# Fitting an antibody to a nickel-type superoxide dismutase maturation protease

How can a binder cover exposed hydrophobic side chains while satisfying the charged groups beside them? This site on a bacterial nickel-type superoxide dismutase maturation protease poses that problem, with an acidic turn, strands bearing threonine and phenylalanine, and loops that mix basic and nonpolar residues.

Target sequence: MRVTGASMLPTLRAGDEVFVDPRAYRHRLPQPGEIVVAWHPYQSDLKLIKRVATITADGDCFLASDNPAEGSDSRAFGAVPSQRLIGKVTSRRGASG

Starting antibody Fv: VH: EVQLVESGGGLVQPGGSLRLSCAASGFSISSYWIHWVRQAPGKGLEWVASISSDLGQTYYADSVKGRFTISADTSKNTAYLQMNSLRAEDTAVYYCARRGDSSRYGHGGMAYWGQGTLVTVSS VL: DIQMTQSPSSLSASVGDRVTITCRASQSIFDFLAWYQQKPGKAPKLLIYSASTLQSGVPSRFSGSRSGTDFTLTISSLQPEDFATYYCQQQFTLPPTFGQGTKVEIK

In silico complex, binder last:
């Protein structure tokens, strides 16, 4: 999966490739601090890459951008149900050049 | 109609054990977390434990860790709270609860509660 | 753990009064706050979730608001059935902590 946008700066840059484990969350929730890929709760066909800031009291994921200037995360759209998680980001490869 | 019914409360001596049941109807417990919340006489509400039976995840308040075990039997649509090594401070009405139906911004709150079951721990 | 400080612990009011109850979180919980009403011998009843969203079936005289970490439940015109104890609860992170409650009594 290739990163687009600036929301995970400086951790991930546009053009980086990330490797996603789609089975990481079949039988557990993320721990806070893990980076996940999830479906946007209101924009069909849009995938998000965000850091889990916390797990709410009913098991939803409060997602946060690593870039403090970017607010298109759970501050704007609320916590994301675990059923919308696609997987855990396990590694990255920088863009060529 | 969503309903939750607690049972299994009673009088027990310190160090004893009880198992509480939370029978659910109108929804599958595999689709929602089940919470136990207790209230000591004349006191406020205290969260005790939660289970996601779908994910097999359990969570406990520090005050009950190692003594209480939350579990679920999805074939009976029932959650359980096994309470061991009971103490006087565990005396309370125990409620089970479920969140409301919401997937939007914010949490749906605990919209559904049972009637409660009284546990009295006394010599 | 996130502490929820609720005030006042009790208040006396007359039918028709405007009643305001406050709850302060010890850190940011965004809008992850619920308000409950509880009458003696009954389970809590959800009034407000997501800080300001009215639960279905709850009268419109109840409202909730947020300013930073300060949350307010308002009853615009107190009715006889509103004499109860009210609790806030944060649901932002585990453990989901409650305020200590506010008892609303008839004056």
């Amino acid at each position: 999966m290739r990163v687009t946008g600036a929301s995970m700066l400086p951790t991930l840059r546009a053009g980086d490739e990330v490797f996603v484990d789609p089975r990481a969350y079949r039988h557990r929730l993320p721990q806070p601090g893990e980076i996940v890929v999830a479906w946007h709760p209101y924009q069909s066909d849009l995938k998000l890459i965000k850091r889990v800031a916390t797990i709410t009291a009913d098991g939803d994921c409060f997602l946060a951008s690593d870039n403090p200037a970017e607010g298109s995360d759970s501050r704007a759209f609320g916590a994301v149900p675990s059923q919308r998680l696609i997987g855990k980001v396990t590694s990255r490869r920088g863009a060529s050049g | 109609e969503v309903q939750l019914v607690e049972s299994g409360g009673g009088l027990v001596q310190p160090g004893g054990s009880l198992r509480l049941s939370c029978a659910a109807s109108g929804f599958s417990i595999s689709s929602y977390w089940i919470h136990w919340v207790r209230q000591a006489p004349g006191k406020g509400l205290e969260w005790v434990a939660s289970i996601s039976s779908d994910l097999g995840q359990t969570y406990y308040a520090d005050s009950v860790k190692g003594r209480f075990t939350i579990s679920a039997d999805t074939s009976k649509n029932t959650a359980y709270l096994q309470m061991n090594s009971l103490r006087a401070e565990d005396t309370a009405v125990y409620y089970c609860a479920r969140r409301g139906d919401s997937s939007r911004y914010g949490h749906g709150g605990m919209a559904y509660w049972g009637q409660g079951t009284l546990v009295t721990v006394s010599s | 753990d996130i502490q929820m400080t609720q005030s006042p612990s009790s208040l006396s009011a007359s039918v028709g009064d405007r009643v305001t109850i406050t709850c302060r979180a010890s850190q940011s919980i965004f809008d992850f706050l619920a308000w409950y009403q509880q009458k003696p011998g009954k389970a809590p009843k959800l009034l407000i979730y997501s800080a300001s969203t009215l639960q279905s079936g709850v009268p419109s005289r109840f409202s909730g608001s947020r300013s930073g970490t300060d949350f307010t439940l308002t009853i615009s015109s107190l009715q006889p059935e509103d004499f109860a104890t009210y609790y806030c609860q944060q649901q932002f992170t585990l453990p989901p902590t409650f305020g200590q409650g506010t008892k609303v009594e008839i004056k």

All structures and effects on binding here are computed predictions, not measurements. Binder residues are marked HC (heavy chain) or LC (light chain) and numbered sequentially along each chain. Each step is compared with the reference, the best design so far.

At the start, HC W33, H35 and R99 surround target D58 in the turn, while LC F30, F32 and F92 gather around target F62.

## Step 1: LC F30->I

Suppose LC F30->I is swapped in. Is that an upgrade for binding?

Prediction: No, a downgrade. LC F30 lies against target F62 and R75, whereas the isoleucine variant cannot be placed reliably. A flat ring may suit these flat aromatic and guanidinium groups better than a branched chain does.

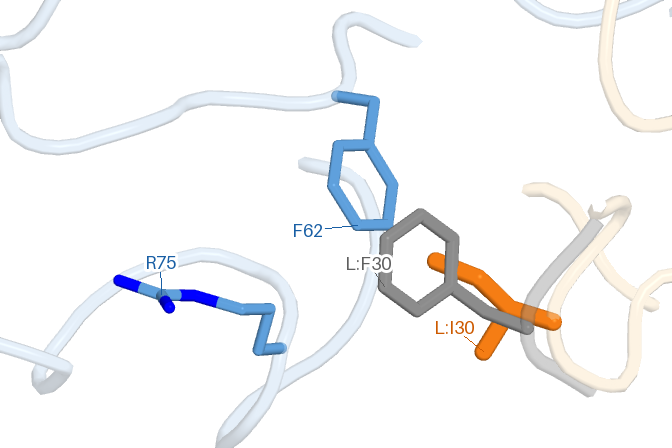
LC F30->I near target F62 and R75, with the old side chain gray, the new one orange and target residues blue. Only one of the repeated predictions is pictured each time, with dashes for its possible hydrogen bonds; only those that persist from model to model count as bonds in the text.

## Step 2: HC Y105->N + HC G108->A

Is HC Y105->N + HC G108->A bad news for binding?

Prediction: No, it is good news, and the pair enters the reference. HC Y105 rests on target F77 and hydrogen-bonds through its backbone to target Y42. Asparagine also bonds to Y42, touches target G78 and pairs backbone to backbone with target A79.

HC A108, like the glycine, makes no lasting contact, and HC H107 leaves target D58. The backbone pairing may help, but neither replacement can be credited alone.

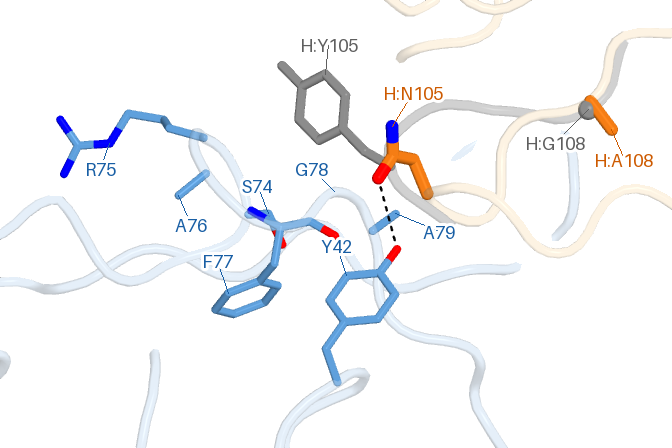
HC Y105->N + HC G108->A with target residues including Y42, F77, G78 and A79.

## Step 3: LC F92->A

Does LC F92->A outperform the reference in binding?

Prediction: No, it underperforms badly. LC F92 covers target T54 and F62, and with alanine no dependable bound arrangement emerges. A methyl group probably leaves too much of this patch bare.

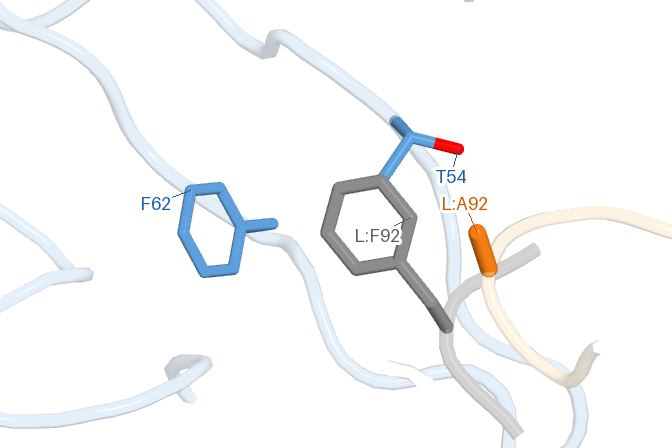
LC F92->A beside target T54 and F62.

## Step 4: LC F30->Y

Is LC F30->Y expected to raise or lower binding?

Prediction: Raise it, most likely, so tyrosine joins the reference. It meets target F62 and R75 just as phenylalanine does. Its hydroxyl may suit the polar surroundings of the arginine, though no new hydrogen bond appears to explain the gain.

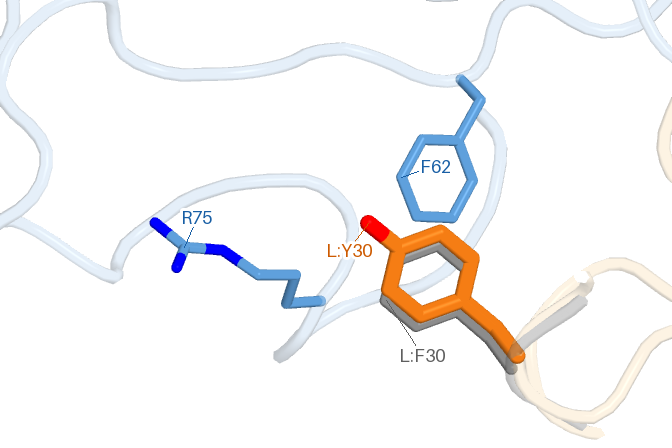
LC F30->Y beside target F62 and R75.

## Step 5: HC L55->P

True or false: HC L55->P boosts affinity.

Prediction: False; affinity goes down. Leucine touches target L29, while proline touches target H27 instead. Proline also restricts the backbone and lacks an amide hydrogen, which may matter more to this CDR-H2 loop than the change of partner.

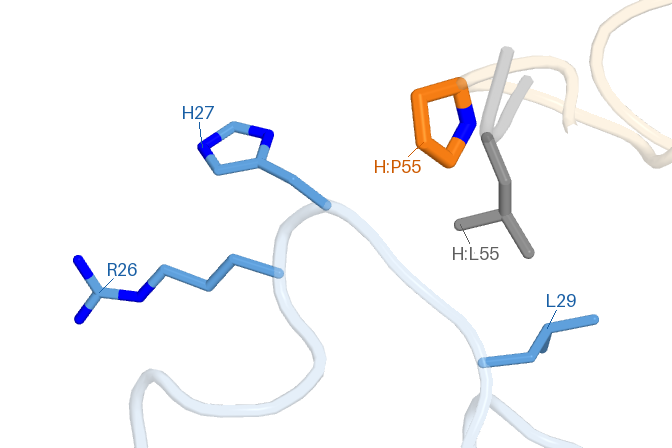
HC L55->P near target R26, H27 and L29.

## Step 6: HC L55->I + HC R99->P

Suppose HC L55->I + HC R99->P go in together. Is that an upgrade?

Prediction: No, a downgrade. Isoleucine extends the contact from target L29 to H27 and R28. Proline, however, gives up the salt bridges from HC R99 to target D58 and D60, and LC L94 slips off target A57. Lost charge pairing is a plausible cause, although the two replacements are not separated.

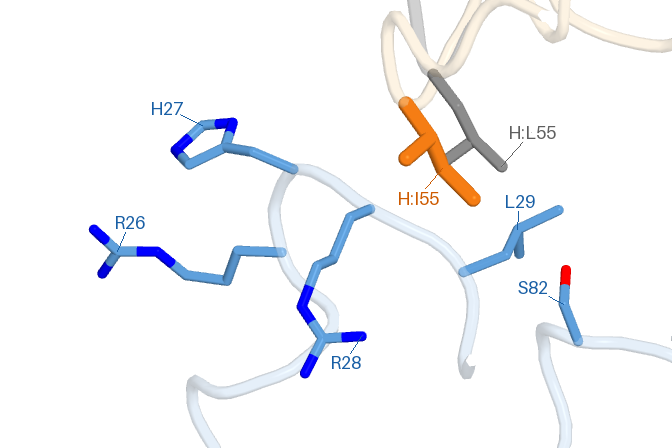
HC L55->I near target H27, R28 and L29.

## Step 7: LC Q91->R

May we ask whether LC Q91->R is bad news for binding?

Prediction: No, it is very good news, and this becomes the reference. Arginine keeps glutamine's packing and backbone hydrogen bond with target A57 and adds a salt bridge to target D58. That charge pair probably drives the large gain.

Elsewhere, HC R99 loses its bridge to target D60, LC T93 settles against target T54, and the bond from HC N105 to target Y42, which varies between models, reappears.

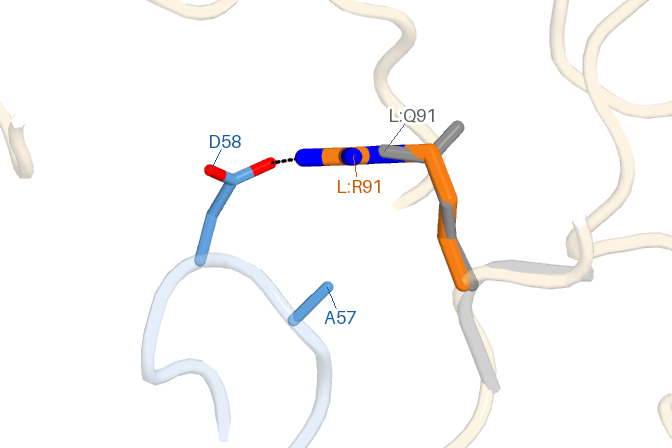
LC Q91->R beside target A57 and D58.

## Step 8: LC R91->N

Is it fair to say that LC R91->N outperforms the reference?

Prediction: No, it falls far short. Asparagine only grazes target T56 and A57, losing both the D58 salt bridge and the A57 backbone bond. Short and neutral, it seems unable to do arginine's job, and new heavy-chain contacts with target R28 and Y42 do not compensate.

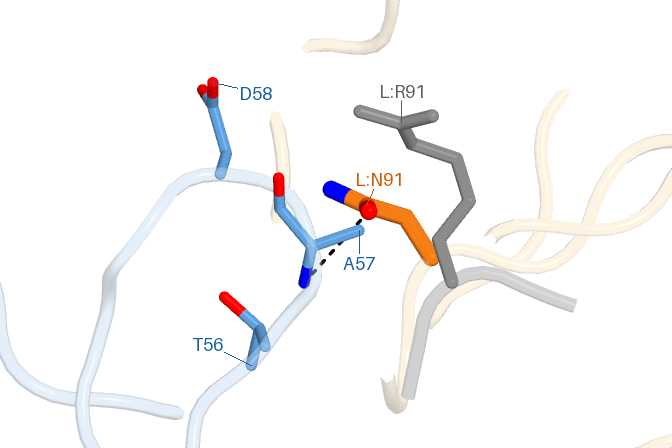
LC R91->N near target T56, A57 and D58.

## Step 9: HC D54->S

Should HC D54->S raise or lower binding?

Prediction: Neither; binding likely stays about the same, and the reference stands. Neither aspartate nor serine engages the target steadily, which may be why removing this charge matters little.

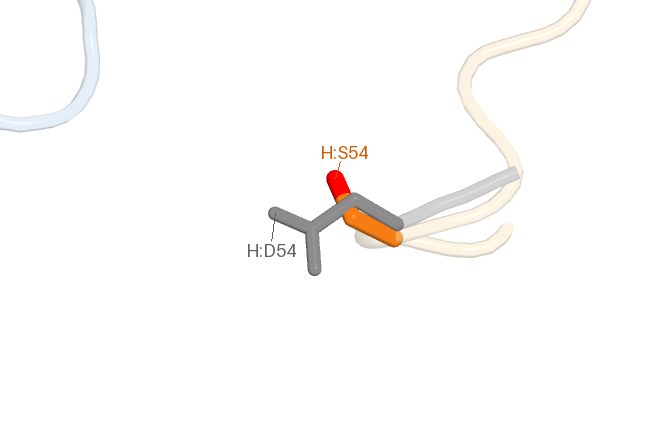
HC D54->S, with no target residue close enough to draw.

## Step 10: HC Y59->P + LC F92->I

True or false: HC Y59->P + LC F92->I boosts affinity.

Prediction: False; affinity drops sharply. Proline loses tyrosine's faint contact with target L29. Isoleucine still meets target T54 and F62, but neighbouring LC T93 lets go of T54. HC W33 trades packing against target A57 for a bond to the D58 backbone. Either backbone strain from proline or the loss of aromatic rings could be responsible.

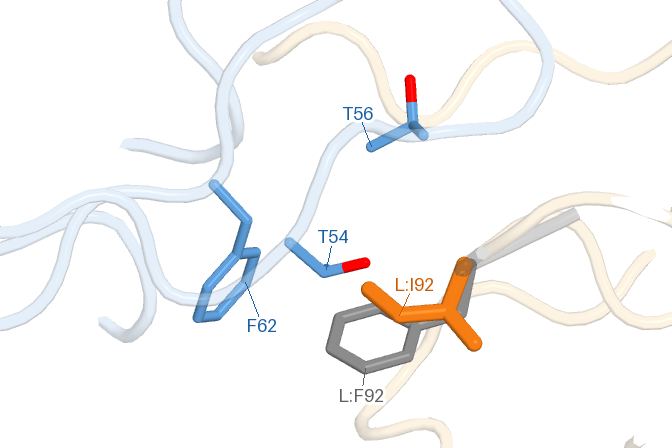
LC F92->I near target T54, T56 and F62.

## Step 11: HC G106->I

Suppose HC G106->I is introduced. Is that an upgrade?

Prediction: No, more of a wash, so glycine stays. Glycine brushes target D60 and A79, while isoleucine finds no steady partner. HC N105 loses its bonds to target Y42 and A79, but HC R104 reaches Y42 and HC H107 reaches target G78. These shifts may roughly cancel.

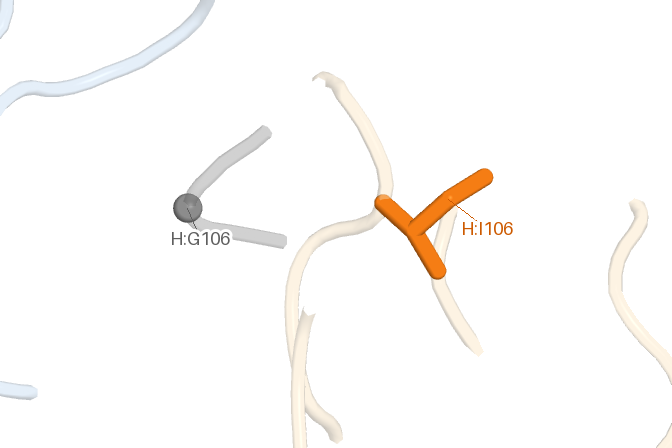
HC G106->I, with the old binder laid onto the new pose and no target residue close enough to draw.

## Step 12: HC L55->F

Does HC L55->F spell bad news for binding?

Prediction: No, neither good nor bad, and leucine stays. Phenylalanine gives up leucine's contacts with target H27 and L29, while HC Q57 moves against L29. Packing from HC position 55 therefore looks dispensable, at least when a neighbour fills in.

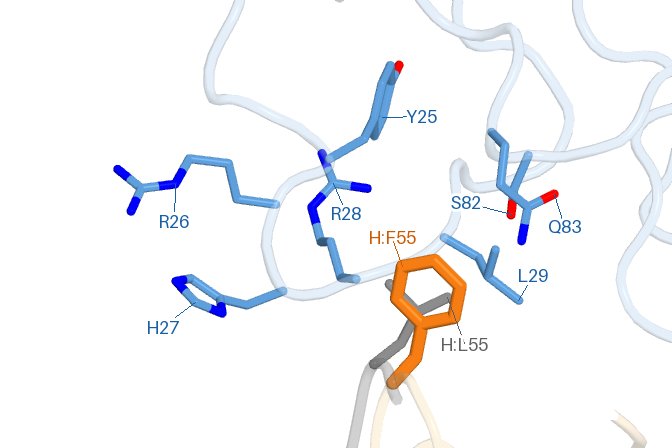
HC L55->F near target Y25 through L29, S82 and Q83.

## Step 13: HC H35->L + HC L55->I

Does HC H35->L + HC L55->I outperform the reference?

Prediction: No, it underperforms. HC L35 cannot make histidine's hydrogen bond to target D58. HC I55 keeps target L29 and exchanges H27 for R26. HC Q57 and Y59 also close on L29, and HC W33 shifts from target A57 to the D58 backbone. Depriving a carboxylate of its partner is the likelier cost, but neither replacement is tested alone.

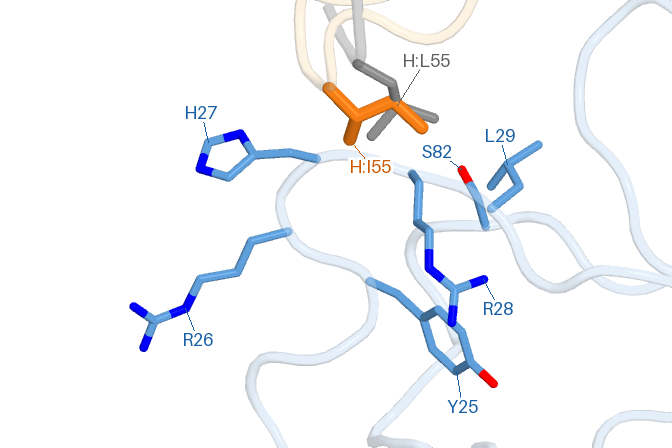
HC L55->I near target R26, H27 and L29.

## Step 14: HC Y59->R

Relative to the reference, does HC Y59->R raise or lower binding?

Prediction: Lower it, most likely by a lot. Both side chains merely skim target L29, so direct contact does not explain the drop. Packing is lost between HC W33 and target A57, HC L55 and target H27, and LC T93 and target T54. Tyrosine may help hold the binding surface in shape.

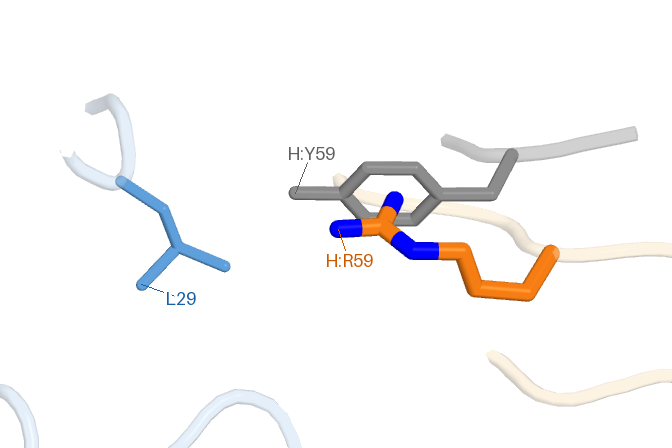
HC Y59->R near target L29.

## Step 15: HC H35->Y

True or false: HC H35->Y boosts affinity.

Prediction: False; affinity goes down. Tyrosine keeps a hydrogen bond to target D58 and adds one to the A57 backbone, and the heavy chain gains contacts with target R28 and Y42. Yet HC W33 leaves A57, HC N105 loses its bond to target A79, and LC T93 loosens from target T54. The larger ring may unsettle the wider fit.

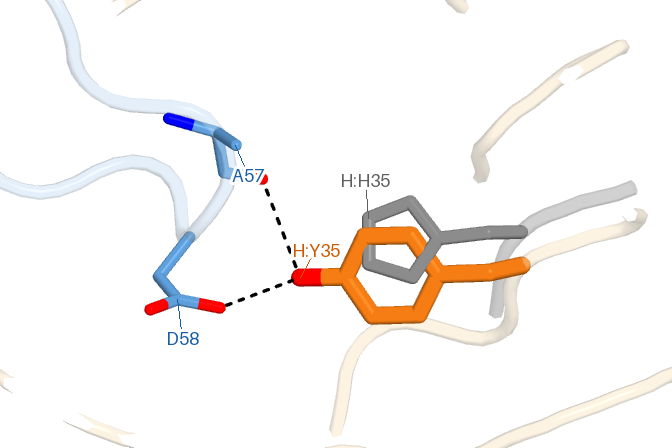
HC H35->Y beside target A57 and D58.

## Step 16: LC L94->T

Suppose LC L94->T is swapped in. Is that an upgrade?

Prediction: No, a large downgrade. Both residues sit only lightly against target I55, T56 and A57. Elsewhere, HC W33 shifts from A57 to the target D58 backbone, HC L55 leaves target H27, and HC N105 loses its bond to target A79. Leucine's nonpolar bulk may support the interface indirectly.

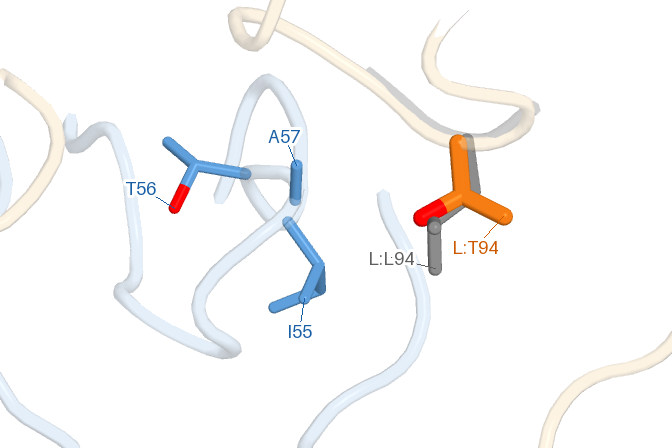
LC L94->T near target I55, T56 and A57.

## Step 17: LC T93->L

Is LC T93->L bad news for binding?

Prediction: Yes, it is bad news. Leucine still touches target T54 but lacks threonine's hydrogen bond to it. LC R91 also loses its packing against target A57, while HC R104 gains contact with target Y42. A small hydroxyl-bearing side chain seems the better partner for T54.

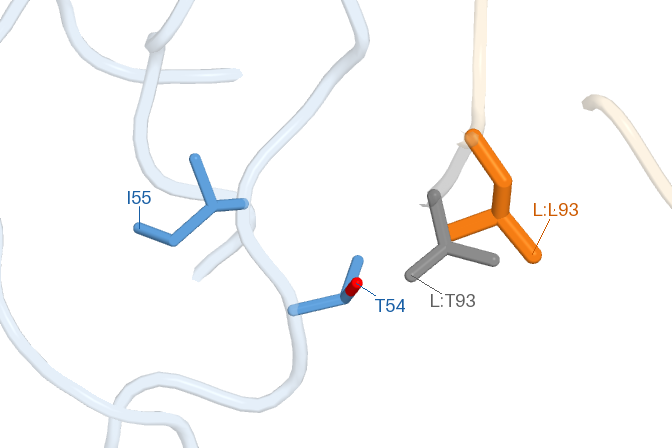
LC T93->L beside target T54 and I55.

## What this target wants from a binder

The best design is the reference from step 7, carrying HC Y105->N + HC G108->A + LC F30->Y + LC Q91->R. It is predicted to bind far better than the start, with moderate confidence in the modelled interface.

Final sequence: VH: EVQLVESGGGLVQPGGSLRLSCAASGFSISSYWIHWVRQAPGKGLEWVASISSDLGQTYYADSVKGRFTISADTSKNTAYLQMNSLRAEDTAVYYCARRGDSSRNGHAGMAYWGQGTLVTVSS VL: DIQMTQSPSSLSASVGDRVTITCRASQSIYDFLAWYQQKPGKAPKLLIYSASTLQSGVPSRFSGSRSGTDFTLTISSLQPEDFATYYCQQRFTLPPTFGQGTKVEIK

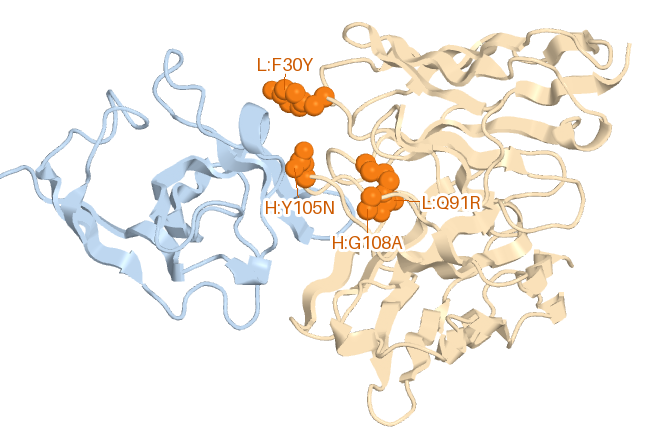
The whole final complex, with the target pale blue, the binder pale orange and side chains that differ from the start as orange spheres.

At the acidic turn, the predictions favor positive charge and well-sized hydrogen-bond donors. LC R91 and HC H35 engage target D58, with HC W33 and R99 packed alongside.

On the strands, they favor aromatic rings around target F62, supplied by LC Y30, F92 and the untested F32, with LC T93 bonding to target T54. Near target Y42 and A79, they favor the small, polar HC N105, tested only together with HC A108.

They argue against removing the rings at LC 30 and 92, putting a short neutral residue at LC 91, enlarging HC H35, losing the LC T93 hydroxyl or placing proline at HC 55. HC Y59 and LC L94 are best kept despite their slight contact. HC 54, 55 and 106 tolerate some replacements, but without predicted gain.